The target was phosphoribosylglycinamide formyltransferase from Alphaproteobacteria, an enzyme of purine biosynthesis, and the binder was a nanobody.

Target sequence: MATKIAVIISGEGSNLQALINACADKEFPANIVLVISNNPEANGLKKADAAGIQREIIYEDRHSTRESFDEEMTDYMKSAGIDLICLAGFMRLFSPKFVNDWQDKIINIHPSLLPAFKGLNVHSRVLKMGTMFSGCTVHFVRPDVDDGPILIQSVVPVLPNDSKETLGARVLAQEHIIYPMAVRWIAENRVKVVSCHTEIQGSIKQPHSVINPYENS

Starting nanobody: QVQLVESGGGLVQAGGSLRLSCAASESLDDSYTVGWFRQAPGPEREFVATIIFDKNLKYYRNSVKGRFTISRDNAKNTVYLQMNNMKPEDTAVYYCAAYEGYYSTEVSDYKYWGQGTQVTVSS

The two are predicted to dock like this:
């Protein structure tokens, strides 16, 4: 029985589209059955409509507390039988109760090599600091922002003359690869959360070291 | 130390328009979220609109959607609130607020606040 996913968005939802594309493969062990937005103007809602996926909007001004907002979200997800929550550009903090109620069932993708460059404005900060590598991270959500057990990371080089746009596009391309991979592993019951780490079961290989910049000699 | 100064408040007739400005004392990079809040007679400031600079992502209180527009002029370090088709219930002191972080409607999440500007909508 396929894993039922909710995808939570605030904006464009390019990672939502990547997950939609992955779920279109009949062999992919998960289905997106619900998209929730806290923003009625989110372009990702159009992506849900185009894919025929149920979508819901939760309006902030109908809730006096963060917890009340999150309870409406939980009600939708329980009604839909959600097994896994995937954040895709969701720009709102959860209440501690919500994170606890859905412990280890919420994953996020962040456009940096966590724990480096937590928070917003990542690509500009990477360029400003002069780091030679960047990337993206899929992780379980814990109460602290960008601070949970990591499932997978992808590394990209920072190139000479990168702008935040060119670096961002390079990272985003990797996000679209590793986010479906992480979802697949969870849906195949291959992920075990052990304290602050994850263990991925099955045939897993390790990469070689990478050097940037390098010189052929 | 960021200082915020609101301007553009005043008296307007119902159905009219007004544009509020929030000038920052220094350039706010894309780590910032800026929001407009308002306080009518009563105890609480209420969320009106917010812009997350990172993605130019905009949120509105449902009662102002379609009538109000939040925008950013990066060159002037200014955020605007364009208020169209104003109603008597829009009468309030409007506050600009900012912090580094995600979208929030909670007053306690915002670190920097302006002094407020009065907006009065006559019927």
């Amino acid at each position: 029985m396929a894993t039922k996913i909710a995808v939570i968005i605030s904006g464009e939802g390019s990672n939502l589209q990547a997950l939609i594309n992955a779920c279109a493969d009949k062999e992919f062990p998960a289905n997106i059955v619900l998209v929730i937005s806290n923003n009625p103007e989110a372009n990702g809602l159009k992506k849900a409509d185009a894919a025929g996926i149920q979508r819901e909007i939760i309006y902030e001004d109908r809730h006096s507390t963060r917890e009340s907002f999150d309870e409406e979200m939980t009600d939708y997800m329980k009604s839909a039988g959600i097994d896994l929550i995937c954040l895709a550009g969701f720009m709102r903090l959860f209440s501690p109760k919500f994170v606890n109620d859905w412990q280890d069932k919420i994953i996020n993708i962040h456009p940096s090599l966590l724990p480096a460059f937590k928070g917003l404005n990542v690509h500009s900060r990477v360029l400003k600091m002069g780091t030679m590598f960047s990337g993206c991270t899929v992780h379980f959500v814990r109460p602290d922002v960008d601070d949970g057990p990591i499932l997978i990371q992808s590394v990209v080089p920072v190139l000479p003359n990168d702008s935040k746009e060119t670096l961002g596009a390079r990272v985003l391309a990797q996000e679209h690869i590793i986010y479906p991979m992480a979802v697949r592993w969870i849906a195949e019951n291959r992920v075990k959360v052990v304290s602050c780490h994850t263990e991925i079961q099955g045939s897993i290989k390790q990469p070689h070291s990478v050097i940037n910049p390098y010189e052929n000699s | 130390q960021v200082q915020l100064v609101e301007s553009g408040g005043g008296l307007v007739q119902a159905g009219g328009s007004l544009r509020l400005s929030c000038a920052a004392s220094e350039s706010l990079d894309d780590s910032y979220t800026v929001g407009w809040f308002r306080q009518a007679p009563g105890p609480e400031r209420e969320f009106v609109a917010t812009i997350i600079f990172d993605k130019n992502l905009k949120y509105y209180r449902n009662s102002v959607k379609g009538r109000f527009t939040i925008s950013r002029d990066n060159a002037k370090n200014t955020v605007y609130l364009q208020m169209n088709n104003m109603k008597p219930e829009d009468t309030a002191v409007y506050y600009c607020a900012a912090y580094e972080g995600y979208y929030s409607t909670e007053v306690s999440d915002y670190k920097y606040w302006g002094q407020g500007t009065q907006v009065t909508v006559s019927s």

The site consisted mostly of loops. It combined the target's hydrophobic M91, L93 and L120 with polar N38, N39 and N121 and charged residues including E60, D61, R66 and R92. Numbering is sequential along each chain and follows no antibody scheme. All structures and binding outcomes here came from prediction, and none was measured.

## Candidate 1: Y59->I

In the nanobody's CDR2, Y59 hydrogen-bonded to target S10 and lay against N38 and N39. Isoleucine was computed to be favorable, and this became the working design.

I59 kept only the N39 contact, but binder F47 and Y103 made new interactions with target E60, and binder S63 formed a backbone hydrogen bond to target D61. The smaller side chain may have let its neighbors settle closer.

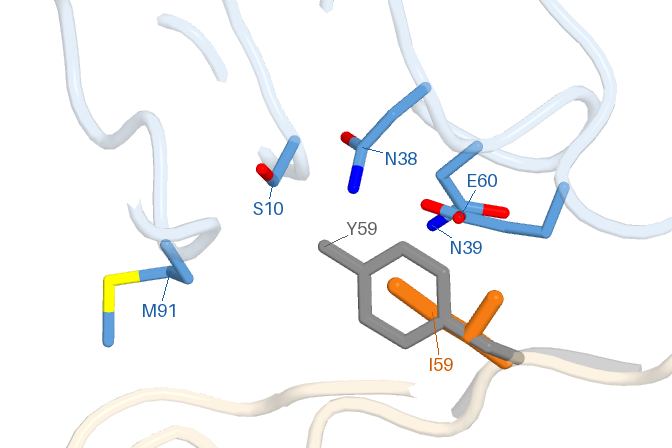
Y59->I, with the old side chain gray, the new one orange, and target S10, N38, N39, E60 and M91 blue. In every panel, a dashed line is a polar contact in that particular model; a bond that most other predictions lack is treated as absent in the text.

## Candidate 2: T105->N

T105 in CDR3 rested against target E60. Asparagine was expected to leave affinity about the same and was not kept. It hydrogen-bonded to E60 while binder S63 lost its bond to target D61, possibly an even trade.

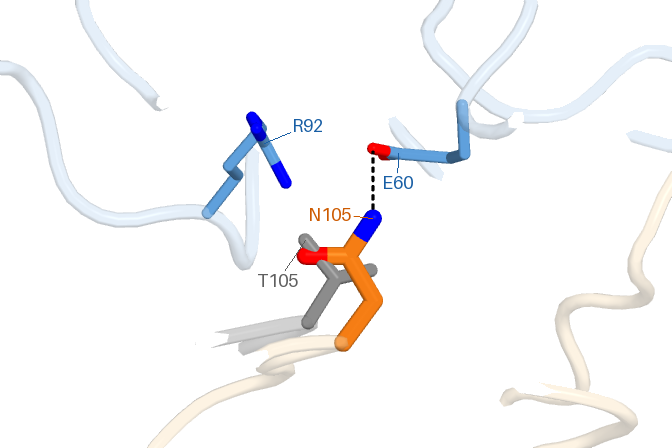
T105->N beside target E60 and R92.

## Candidate 3: S104->T

S104 in CDR3 hydrogen-bonded to target R66. The threonine variant was expected to be a stronger binder and was carried forward.

T104 only grazed R66, and the bond from binder S63 disappeared, so the contacts did not explain the gain. A beta-branched residue may have steadied the loop.

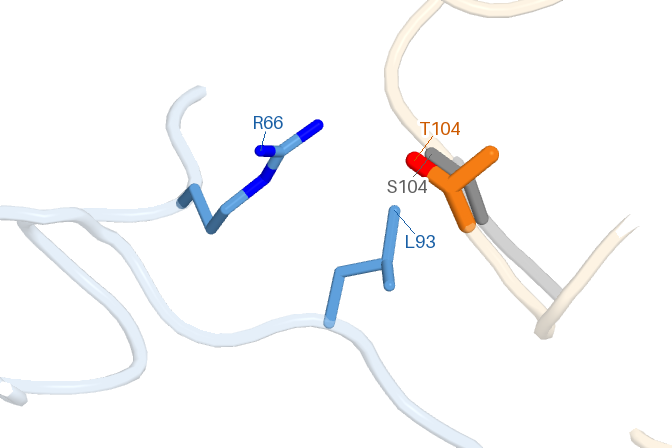
S104->T with target R66 and L93.

## Candidate 4: E106->P

E106 in CDR3 lay against target T65 and R66 and hydrogen-bonded to the R66 backbone. Proline was expected to reduce affinity, so glutamate stayed.

P106 touched R66 without that bond, and binder Y103 lost its backbone pairing with target M91 as nearby contacts rearranged. Losing the carboxylate probably mattered, and proline may also have distorted the loop.

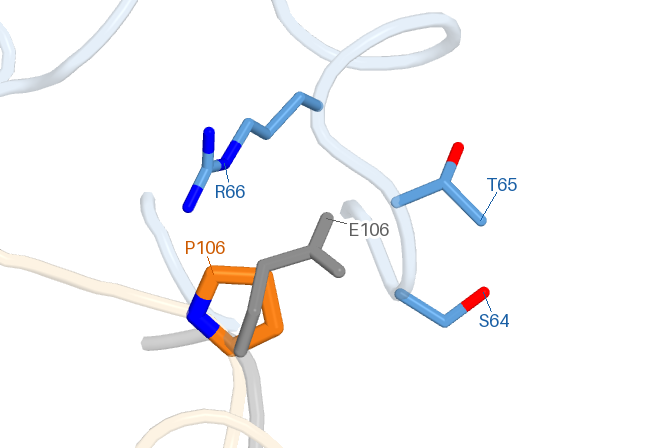
E106->P near target S64, T65 and R66.

## Candidate 5: D30->Y

D30 in CDR1 touched target N121 and formed a salt bridge with K164. The mutation was computed to be unfavorable and was dropped. Tyrosine kept the N121 contact but lost the bridge. That loss need not have been the cause, since a bulky ring may simply have suited this polar spot poorly.

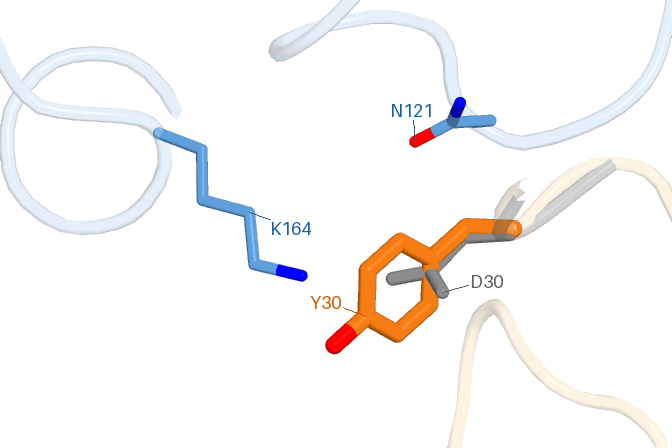
D30->Y with target N121 and K164.

## Candidate 6: D54->A

D54 in CDR2 sat against target L120 and hydrogen-bonded to the N121 backbone. With alanine, the nanobody was expected to be a much weaker binder, and aspartate was retained. A54 scarcely reached either residue, suggesting that the carboxylate had anchored CDR2 to this target loop.

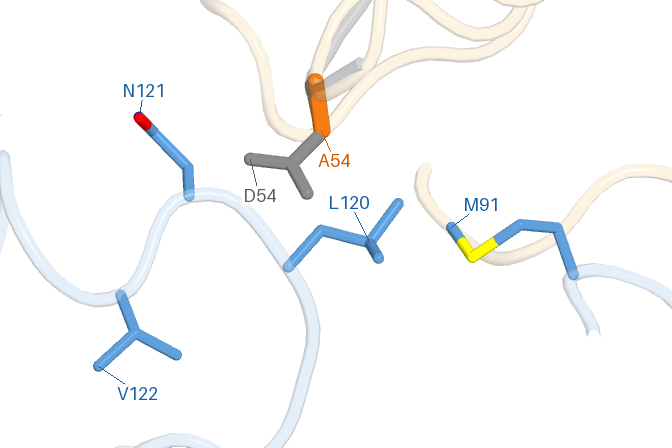
D54->A among target M91, L120, N121 and V122.

## Candidate 7: L57->F

L57 in CDR2 nestled against target S10 and M91. Phenylalanine was computed to be strongly unfavorable and was discarded.

The ring kept both contacts and added N39, but binder F47 parted from target E60, and binder N62 from target Y59. The extra bulk may have pushed the framework away.

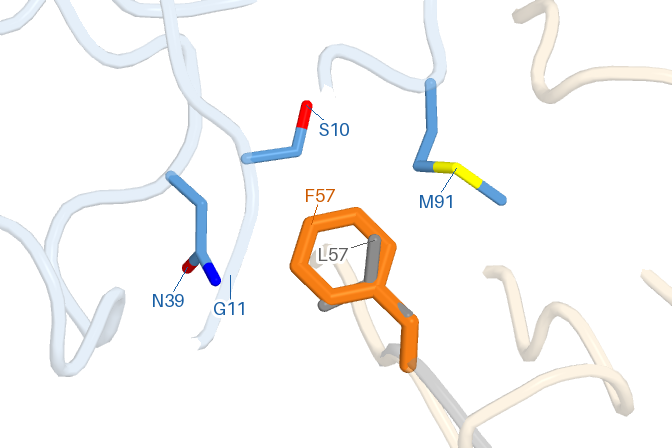
L57->F with target S10, G11, N39 and M91.

## Candidate 8: I59->Y

This mutation restored the starting tyrosine where binder I59 touched target N39. It was expected to reduce affinity, and isoleucine remained.

Tyrosine hydrogen-bonded to target N38 and contacted N39 and E60, yet the same two framework contacts, from F47 and N62, vanished. A large ring in CDR2 again seemed to gain local contacts at its neighbors' expense.

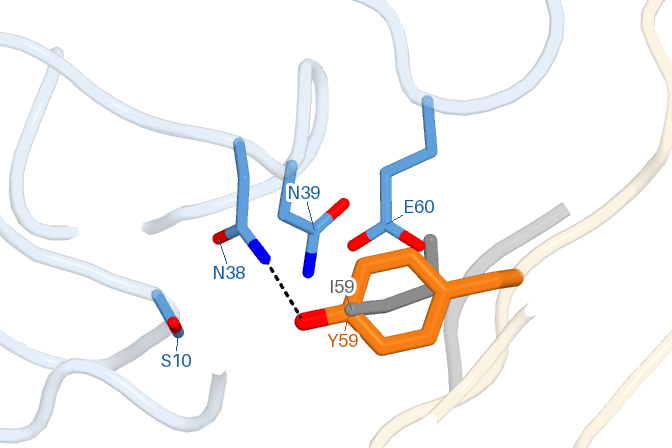
I59->Y beside target S10, N38, N39 and E60.

## Candidate 9: Y99->Q

Y99 in CDR3 only brushed target L93. Glutamine was computed to be roughly neutral, leaving the working design unchanged.

Q99 had no persistent target contact, so the ring appeared dispensable. New hydrogen bonds from binder S63 and Y103 to target D61 and N38, respectively, brought no evident benefit.

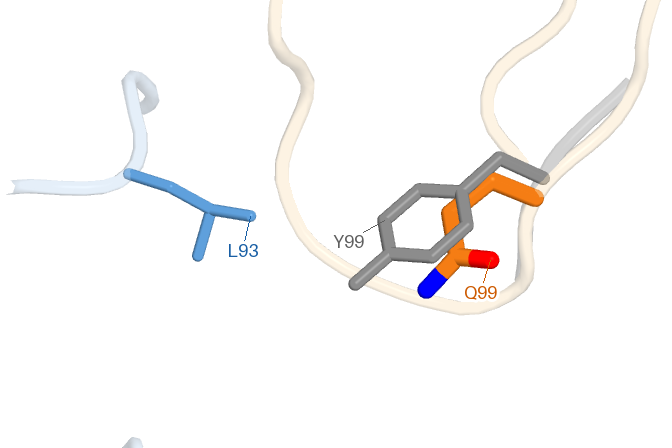
Y99->Q near target L93.

## Candidate 10: Y99->R

The same tyrosine, at the fringe of target L93, was next replaced by arginine. This was expected to enhance affinity and joined the working design.

R99 also hardly touched L93. The two hydrogen bonds seen with glutamine appeared again, and binder Y103 additionally leaned on target N38. That closer fit or the added positive charge may have helped, but the direct contacts offered no explanation.

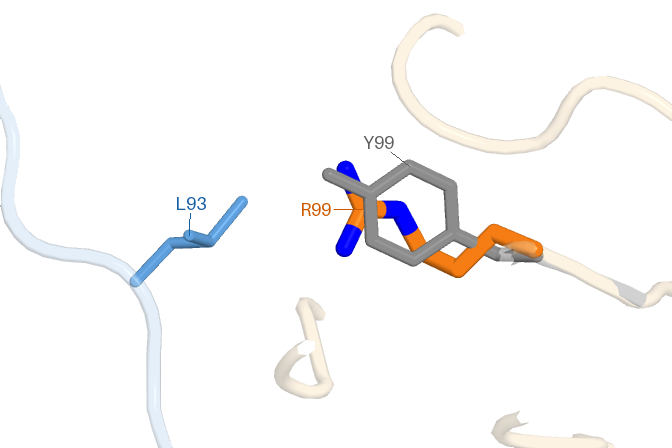
Y99->R near target L93.

## Candidate 11: D30->S

Binder D30 still touched target N121 and paired with K164. The serine variant was expected to bind about equally well and was not adopted.

S30 kept the N121 contact without the salt bridge. The bridge therefore seemed dispensable, which pointed to bulk as tyrosine's problem at this position.

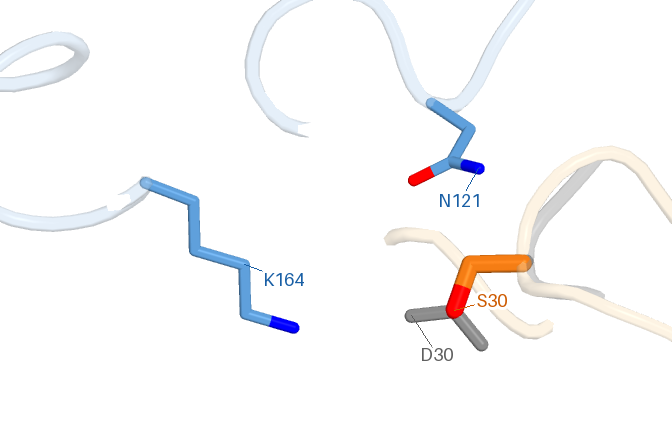
D30->S with target N121 and K164.

## Candidate 12: Y103->F

Y103 in CDR3 hydrogen-bonded to target N38 and E60, lay against both as well as M91 and R92, and paired its backbone with those of M91 and L93. Removing its hydroxyl was computed to be favorable, and phenylalanine was kept.

F103 retained the E60 contact and both backbone bonds, while binder T105 gained a bond to the backbone of target H63. The hydroxyl's bonds may not have repaid the cost of stripping away its water.

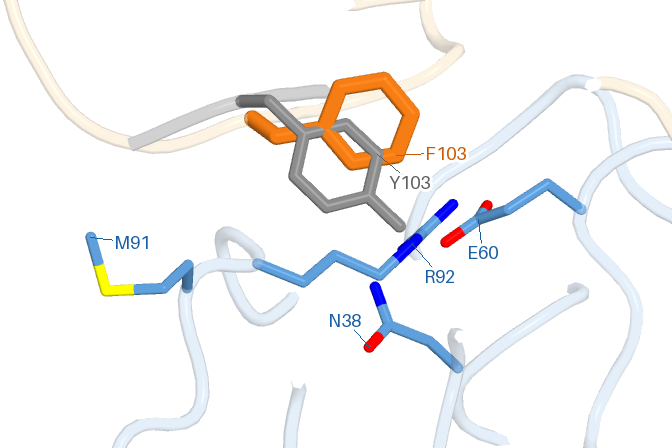
Y103->F among target N38, E60, M91 and R92.

## Candidate 13: S31->L

S31 in CDR1 made glancing contact with target L120, N121 and R125. Leucine was expected to give a weaker binder, so serine stayed. L31 settled against L120, which did not explain the loss. A larger, greasy side chain may have suited the polar neighbors poorly.

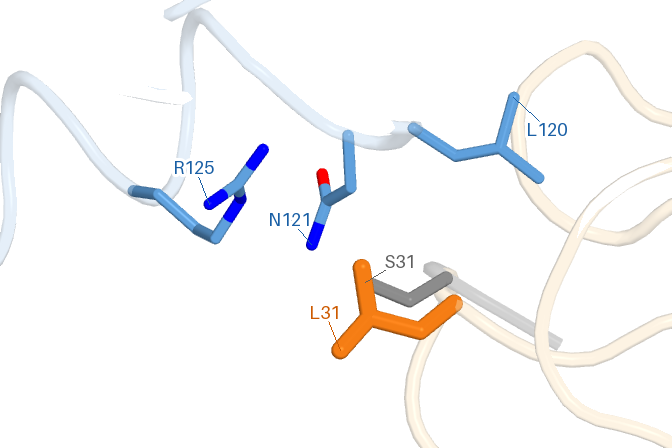
S31->L beside target L120, N121 and R125.

## Candidate 14: E106->M

Binder E106 now touched target T65 and held R66 through a salt bridge and a hydrogen bond to its backbone. Methionine was computed to be unfavorable and was set aside.

M106 merely skimmed target S64, T65 and R66. Binder F103 lost its backbone bond to target L93, and binder T105 its bonds to target H63 and R92. As with proline, removing the carboxylate seemed to unsettle the surrounding loop.

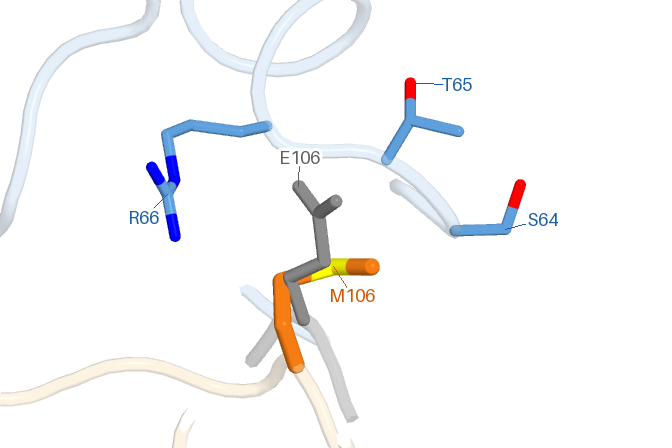
E106->M near target S64, T65 and R66.

## Candidate 15: F103->K

Binder F103 rested on target E60 and paired with the M91 and L93 backbones. Lysine was expected to reduce affinity sharply and was not kept.

K103 contacted only L93, both backbone bonds were gone, and binder E106 switched its salt bridge from target R66 to R92. The ring had probably held CDR3 in register in a way that a flexible, charged chain could not.

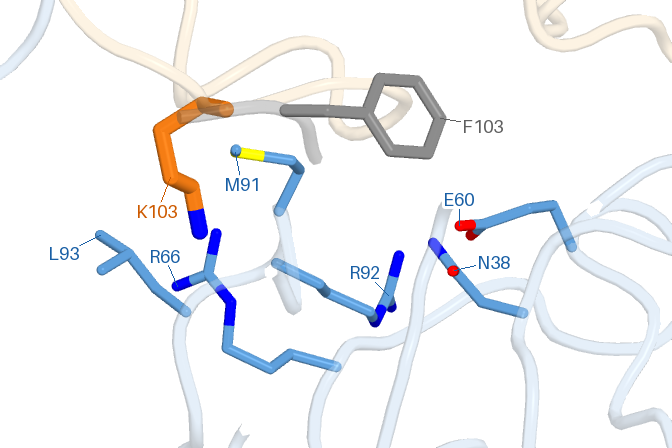
F103->K with target N38, E60, R66, M91, R92 and L93.

## The final design

Candidate 12 was the best overall, carrying Y59->I/Y99->R/Y103->F/S104->T. It was expected to be a much stronger binder than the starting nanobody, and its interface was predicted with confidence.

Final sequence: QVQLVESGGGLVQAGGSLRLSCAASESLDDSYTVGWFRQAPGPEREFVATIIFDKNLKIYRNSVKGRFTISRDNAKNTVYLQMNNMKPEDTAVYYCAAREGYFTTEVSDYKYWGQGTQVTVSS

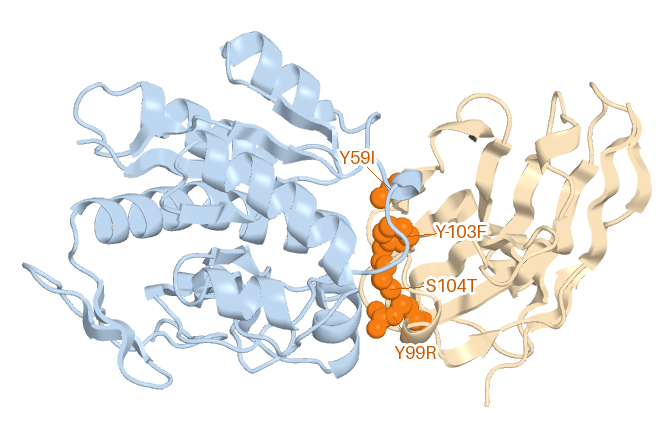
The final complex, with the target pale blue, the binder pale orange and the mutated side chains as orange spheres.

The predictions favored a CDR3 that paired with the backbone of target M91 and L93. Binder position 103 did best with an aromatic ring lacking the hydroxyl, and 106 with a glutamate facing target R66. Threonine at 104 and arginine at 99 were also preferred, for less certain reasons. In CDR2, the preferences were aspartate at 54, beside target L120 and N121, and medium-sized aliphatic residues at 57 and 59. Binder I52 and Y102 contacted the hydrophobic patch, and binder K65 and D109 formed salt bridges, though none of these was varied.

The predictions disfavored removing the binder's acids at 54 or 106, placing lysine at 103, and adding bulk at 30, 31, 57 or 59. Extra contacts from one side chain were a poor guide, especially when its neighbors lost theirs.